A glycine sits partway along one of the target's helices, flanked by alanines, where it leaves a stretch of the surface with almost no side chain. The target is a DUF2267 domain-containing protein from Corynebacterium, and the sequence here may cover just one domain of it.

The target sequence: MSSLNDLLGTPREAVVADLTDLVNRTVDSQSGISGMALKGAVGAAKKMDADIVSKGLNRLLPELASSLDPQWQGFQASGESDFGAYLVAHKDEVVSAIMTVADNASEKINVPALVKAYKAIRGKAANFIEPALPELGAVIAKHMG

The starting design, a minibinder of 63 residues: SFEEKKKLFEEISKQLIKFAREGLKEAIESGDPDKIKAGRKFYIGILEAVEKYKKELEKEEKQ

Predicted complex (target, then binder):
């Protein structure tokens, strides 16, 4: 059985590129006032560093892979064919795992403005993550040969 | 409703500006020029974003 740690090997650069695209599309698709706030915070962060999304994802990928690996193992054991649908079916656990990774990463940010921005949007993060789960699963499965 | 949407926008905007300003203050107190530079860029970016979406919300009101 394969492990999501395999994403850190040869496919890592391509995985980060696909996840960057997913994050940008997810942000762009958000609506309402919470969506405007997320777009504003991400846009401001990109003014600090145009590559901040890809750099953040590359930094996060080891912990993200480790945290989601239980879902990958359960998926492989289940015999199901669509990992994105699997993640949606387990969304409470998946969102919790992703938020733990994000919380831990935020403690390591040495730019106070970014820490404050994370805290401002943290309570709404599930609203941004849940719609992305089908594509997140598709990106992961694509790179797990 | 639109009125609830406008009230929420004002609350979120105030919080974003407040936190960006506090982050810049902490960077200035640290004396680290890289943190100050990042904090200033982020704060300006937040002010610009709030103004952009305020204008978008005003367009929706006029429909």
């Amino acid at each position: 059985m394969s492990s999501l740690n395999d994403l850190l090997g040869t496919p890592r650069e391509a995985v980060v590129a696909d996840l960057t695209d997913l994050v940008n599309r997810t942000v762009d698709s958000q609506s309402g006032i919470s969506g405007m706030a997320l777009k504003g915070a991400v846009g401001a962060a990109k003014k600090m560093d145009a590559d901040i999304v890809s750099k953040g994802l590359n930094r996060l990928l080891p912990e993200l892979a480790s945290s989601l690996d239980p879902q990958w193992q359960g998926f492989q054991a289940s015999g199901e064919s669509d990992f994105g649908a699997y993640l949606v079916a387990h969304k409470d656990e998946v969102v919790s795992a992703i938020m733990t990774v994000a919380d831990n990463a935020s403690e390591k940010i040495n730019v106070p403005a970014l820490v404050k921005a994370y805290k401002a949007i943290r309570g709404k993060a599930a609203n941004f993550i849940e719609p992305a789960l089908p594509e997140l699963g598709a990106v992961i499965a694509k790179h797990m040969g | 409703s639109f009125e609830e949407k406008k009230k929420l926008f004002e609350e979120i905007s105030k919080q974003l500006i407040k936190f960006a300003r506090e982050g810049l203050k902490e960077a200035i107190e640290s004396g680290d020029p890289d943190k100050i530079k990042a904090g200033r860029k982020f704060y300006i970016g937040i002010l610009e974003a709030v103004e952009k979406y305020k204008k978008e919300l005003e367009k929706e009101e006029k429909q």

Every structure and every change in binding described here comes from a prediction model, and none has been measured. Each trial alters the running best and is compared with it. At the outset that is the starting design, which the model cannot place on the target with confidence.

## Tryptophan at position 23

Does G23W bring stronger binding than the starting design? No, predicted binding weakens. The substitution puts the largest side chain where the binder's first helix had none. Neither version has a reliable pose, so there are no contacts to explain the loss. The starting design stays.

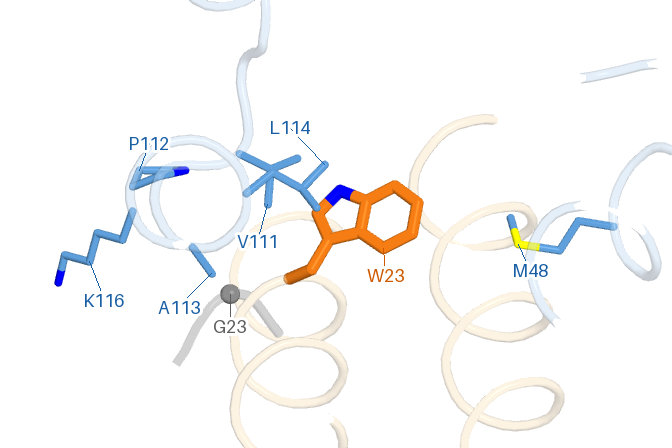
G23W near the target's M48, V111, P112, A113, L114 and K116, with the old side chain in gray, the new one in orange and target residues in blue. Throughout, dashed lines are the polar contacts of just the one model drawn; the description keeps to bonds found in a majority of the models.

## Glycine at position 27

What does A27G do to the interaction with the target? Nothing notable: the modelled interaction stays about the same. Removing a methyl group one turn farther along the first helix leaves the binder's placement as uncertain as before, and the alanine is kept.

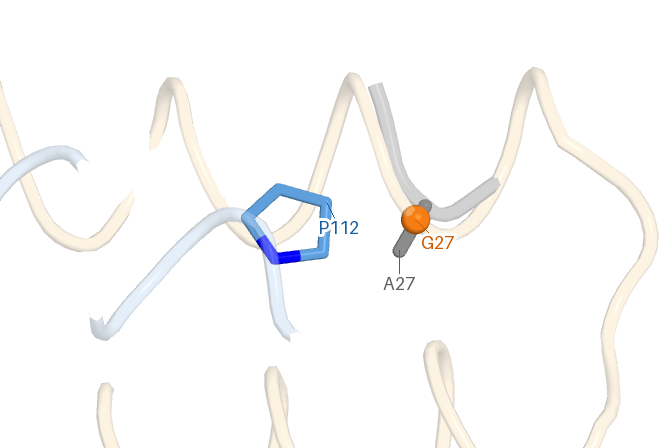
A27G beside the target's P112.

## Methionine at position 16

Should L16M be avoided? No, it boosts predicted binding. The binder now takes up a definite position, with M16, in the middle of its first helix, lying against the target's A37 and G40. Methionine is as much a hydrophobic residue as leucine, but it is unbranched and flexible, which may let it settle onto the shallow surface that an alanine and a glycine offer. L16M is carried forward.

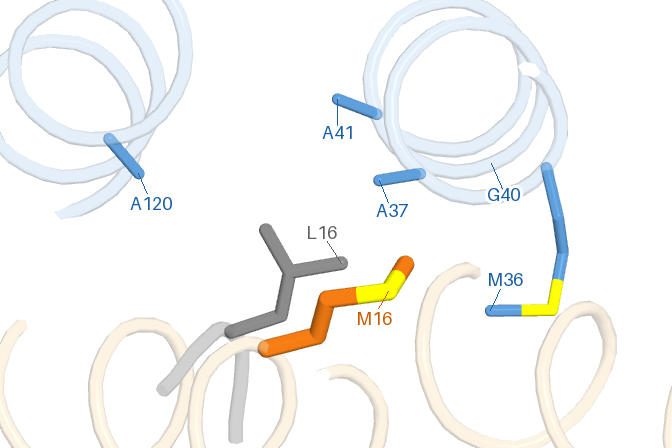
L16M among the target's M36, A37, G40, A41 and A120.

## Leucine at position 45

Is G45L a better binder, a worse one or an equivalent? A far worse one, by the prediction. G45, in the binder's second helix, only grazes the target's A44 and K47, and with leucine there the model loses its confidence in the pose. The helices probably pass too closely here to admit a bulky side chain. The glycine stays.

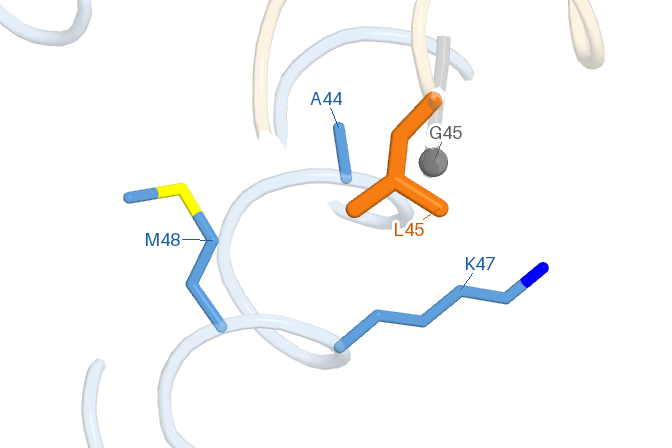
G45L facing the target's A44, K47 and M48.

## Lysine at position 38

What happens to affinity when A38K is introduced? Predicted affinity rises. The alanine, early in the binder's second helix, touches only V111 in a target loop. Lysine keeps that contact and also reaches the target's M48. Its long hydrocarbon stem can lie along nonpolar residues while its charged tip stays in water, which plausibly accounts for the gain. The binder's I12 loses its contact with the target's M36, but the balance is favorable and A38K joins the running best.

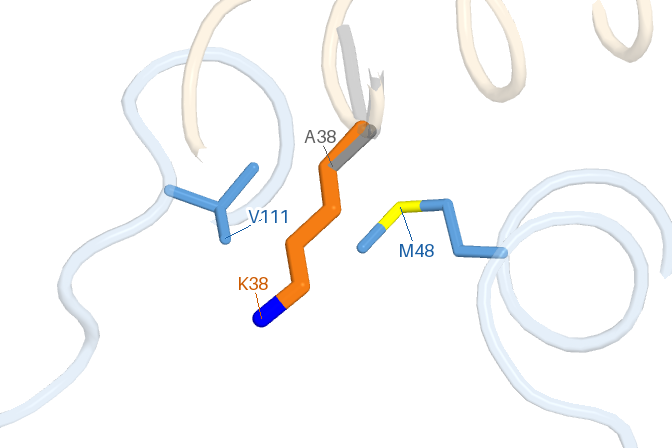
A38K with the target's M48 and V111.

## Aspartate at position 41

Does K41D bind more strongly than the running best? No, binding is predicted to weaken. The binder's K41, a turn beyond K38, also rests on the target's M48. Aspartate still touches that methionine, but it offers less hydrocarbon and brings its charge closer to the nonpolar surface, likely a poorer match. Elsewhere, the binder's K35 comes away from the target's N110. The lysine is retained.

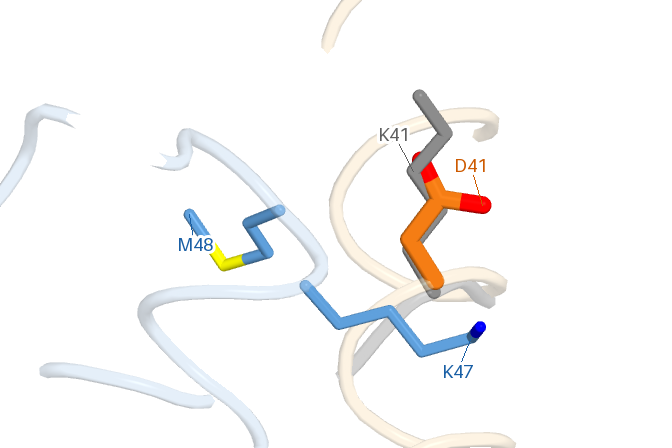
K41D next to the target's K47 and M48.

## Glutamate at position 5

What does K5E do to the interaction? It loosens it in the model. Near the start of the binder's first helix, lysine and glutamate both lean on the target's I33, so the contacts do not explain the difference. The reversed charge or the shorter stem could be responsible. K5 stays.

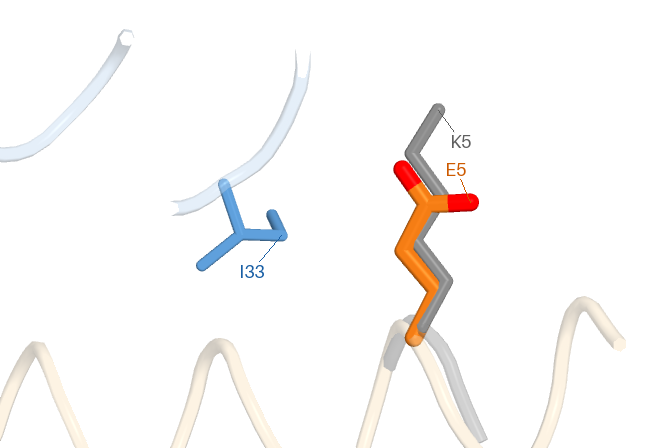
K5E beside the target's I33.

## Tryptophan at position 53

Should Y53W be avoided? Yes, predicted binding drops sharply. Y53, late in the binder's second helix, lies against the target's M36 and K39. Tryptophan keeps M36 but trades K39 for A37, and the effects spread: the binder's F9 leaves the target's I33, and the binder's A49 leaves the target's G40. A new salt bridge between the binder's E22 and the target's K116 does not make up the difference. The larger ring seems to shift how both helices sit, and tyrosine is kept.

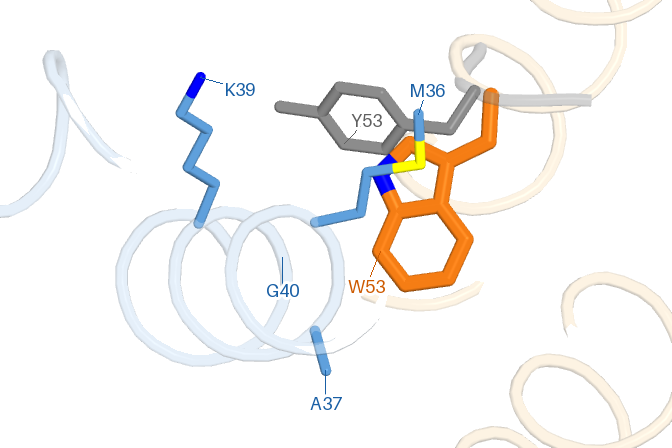
Y53W near the target's M36, A37, K39 and G40.

## Asparagine at position 41

Does K41N make a better, worse or equivalent binder? The model makes it worse. Asparagine gives up the lysine's contact with the target's M48 and touches the target's K47 instead. Since this neutral residue loses ground just as aspartate does, negative charge cannot be the whole problem. Both replacements are short and polar, which suggests that lysine's length, and perhaps its positive charge, suits the spot. K41 remains.

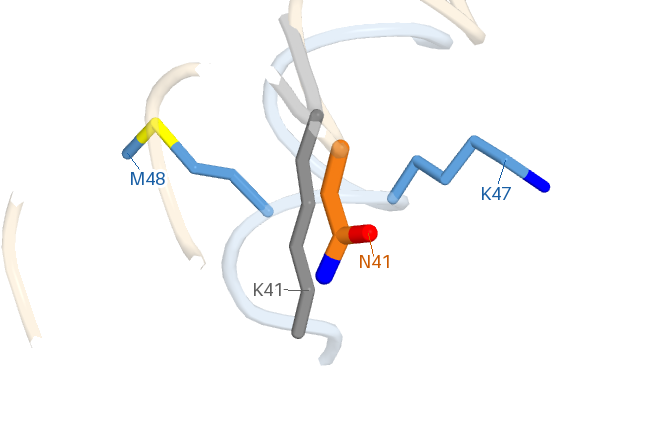
K41N next to the target's K47 and M48.

## Positions 9, 20 and 22

What happens to affinity when F9Y, A20G and E22N are introduced together? Predicted affinity rises a great deal. All three lie in the binder's first helix. Where F9 touches only the target's I33, Y9 covers both I33 and M36. A20 just brushes the target's A113, and G20 has no lasting contact. N22 lies against the target's K116, as the glutamate does.

The neighbors adjust too. The binder's I12 gains the target's M36 and A37, and the binder's M16 gains M36, while contacts from the binder's K5 to the target's I33 and from the binder's A49 to the target's G40 disappear. Closer packing around M36 is a plausible source of the improvement, though this trial cannot assign credit to any one substitution. All three are carried forward.

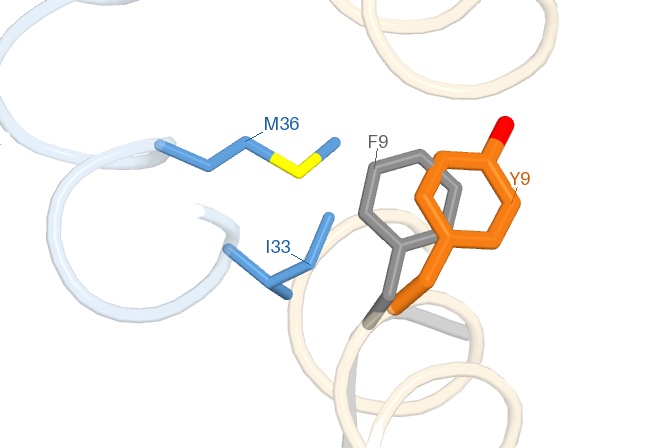
F9Y with the target's I33 and M36.

## Glutamine at position 26

Does E26Q strengthen binding over the running best? No, predicted binding weakens greatly. E26, toward the end of the binder's first helix, rests on the target's P112 and forms a salt bridge with the target's K116. Glutamine has nearly the same shape but no charge, and with it the binder no longer has a dependable pose. That points to the charge pair as an anchor. E26 stays.

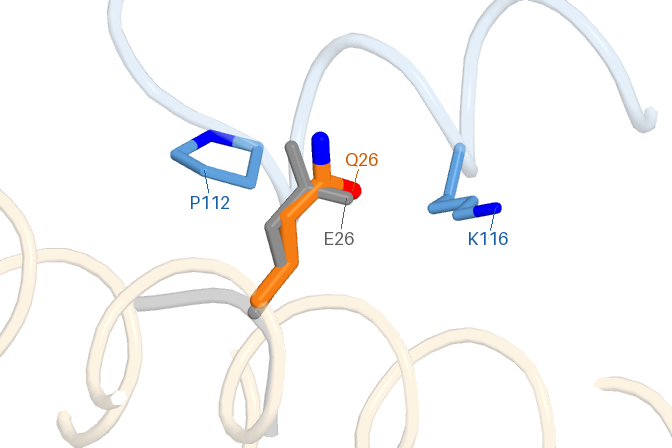
E26Q by the target's P112 and K116.

## Phenylalanine at position 12

What does I12F do to the interaction? It loosens the modelled interaction considerably. The binder's I12 fits against the target's I33, M36 and A37, whereas phenylalanine touches I33 and A37 alone. The binder's Y9 also loses I33, and its M16 slides off M36 and A37 while picking up the target's A41. A new contact from the binder's Y53 to the target's K39 does not compensate. The ring appears too big for this cluster, so isoleucine is kept.

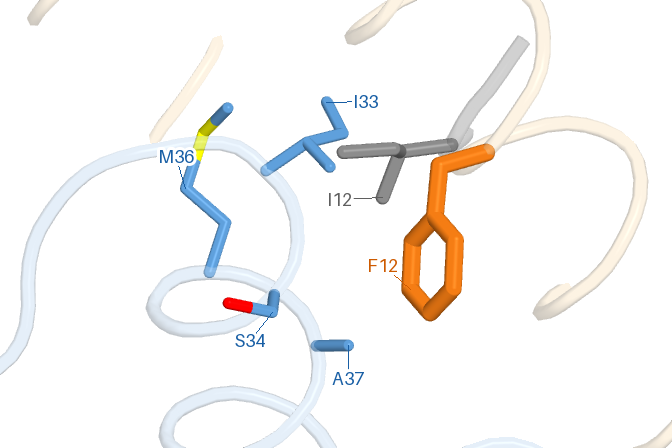
I12F among the target's I33, S34, M36 and A37.

## Aspartate at position 26

Should E26D be avoided? Not necessarily, as it is predicted to be about neutral. Aspartate is one carbon shorter, yet it preserves both the contact with the target's P112 and the salt bridge to the target's K116. Set beside E26Q, this suggests that negative charge matters more here than exact length. With nothing gained, the running best keeps E26.

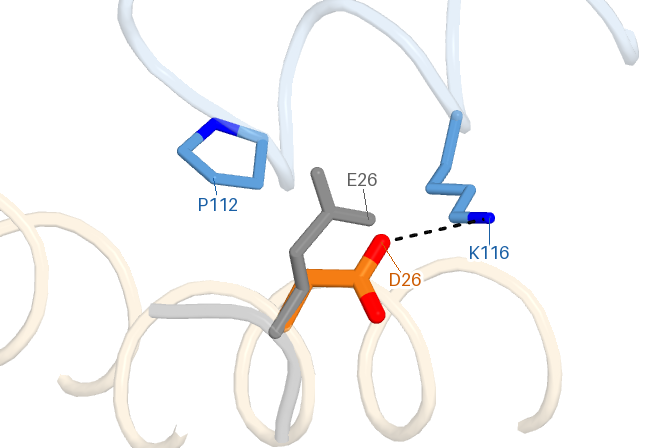
E26D by the target's P112 and K116.

## Glutamine at position 45

Is G45Q better, worse or equivalent as a binder? It is predicted to be far worse. The glycine's light touch on the target's A44 and K47 gives way to an uncertain pose, as it does with leucine. A polar and a nonpolar side chain have much the same effect, so lack of room is the likely cause. G45 is retained.

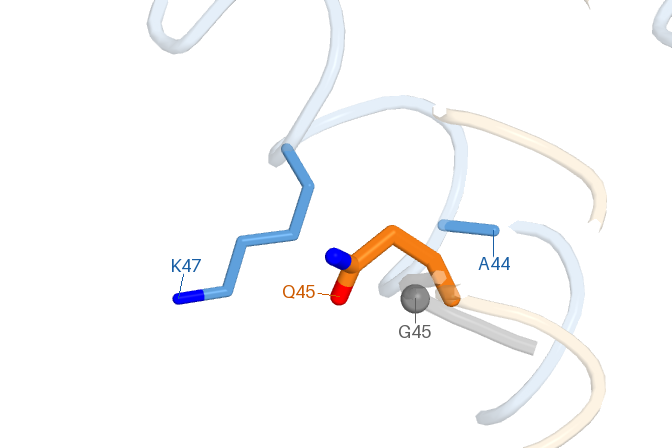
G45Q facing the target's A44 and K47.

## Phenylalanine at position 9

What happens to affinity when Y9F is introduced? Predicted affinity falls steeply. This reverses one of the three joint substitutions and shows that the tyrosine matters, at least alongside the binder's G20 and N22. Yet phenylalanine touches the target's I33 and M36 just as tyrosine does, so the local contacts do not reveal what the hydroxyl contributes.

The differences lie elsewhere. The binder's K5 returns to the target's I33, while the binder's F19 and F42 lose the target's A117 and A41 respectively. The hydroxyl may help set the angle at which the whole binder sits. Y9 stays.

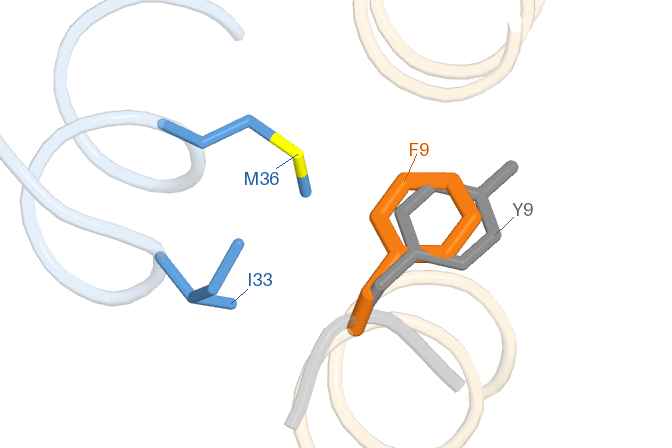
Y9F with the target's I33 and M36.

## Proline at position 22

Does N22P bring stronger binding than the running best? No, computed binding is much weaker. Proline still touches the target's K116, but it lacks the backbone hydrogen that a helix needs and tends to bend it. A distorted first helix would fit the distant losses: the binder's Y9 leaves the target's I33 and M36, and the binder's M16 leaves M36. The binder's Y53 gains a hydrogen bond to the backbone of M36, which is not enough. N22 is kept.

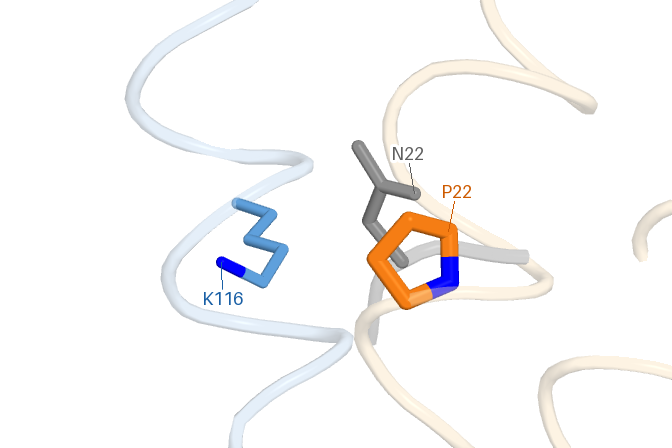
N22P beside the target's K116.

## What this target wants

The best design overall carries F9Y, L16M, A20G, E22N and A38K. It has a confidently modelled interface and is predicted to bind far better than the starting design.

Its sequence: SFEEKKKLYEEISKQMIKFGRNGLKEAIESGDPDKIKKGRKFYIGILEAVEKYKKELEKEEKQ

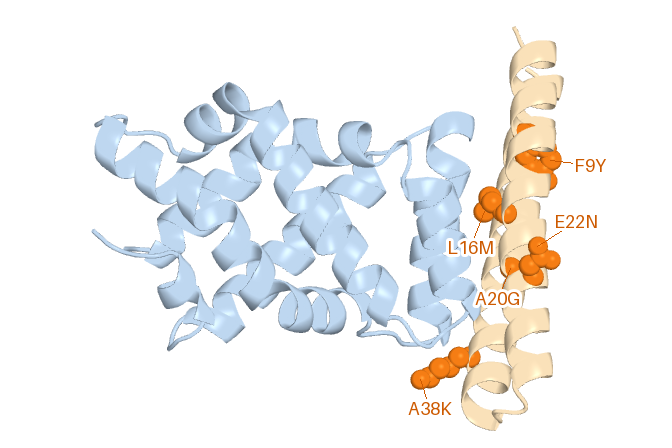
The whole final complex, with the target in pale blue, the binder in pale orange and the side chains that differ from the start as orange spheres.

The predictions favor closely fitted nonpolar packing around the target's I33, M36, A37 and G40. The binder supplies it with tyrosine at 9, isoleucine at 12, a flexible methionine at 16 and tyrosine at 53, supported by L8 and V50. In the middle, the binder's F42 spreads over the target's A41, A44, A45, A113, L114 and A117, and its F19 lies on the target's K116, A117 and A120. Neither phenylalanine is varied, so their importance is inferred from contacts alone.

Toward the edges, the predictions favor a negative charge at binder position 26, either glutamate or aspartate, to pair with the target's K116. They also favor long lysines at binder positions 38 and 41, over the target's M48. A further salt bridge, from the binder's E48 to the target's K47, is modelled but untested.

The binder substitutions they disfavor most are bulk in place of the glycine at 45, larger rings at 12 or 53, loss of the hydroxyl at 9, loss of the charge at 26 and proline at 22. Short polar residues at 41 and glutamate at 5 carry smaller predicted costs, as does tryptophan at 23 in the starting design.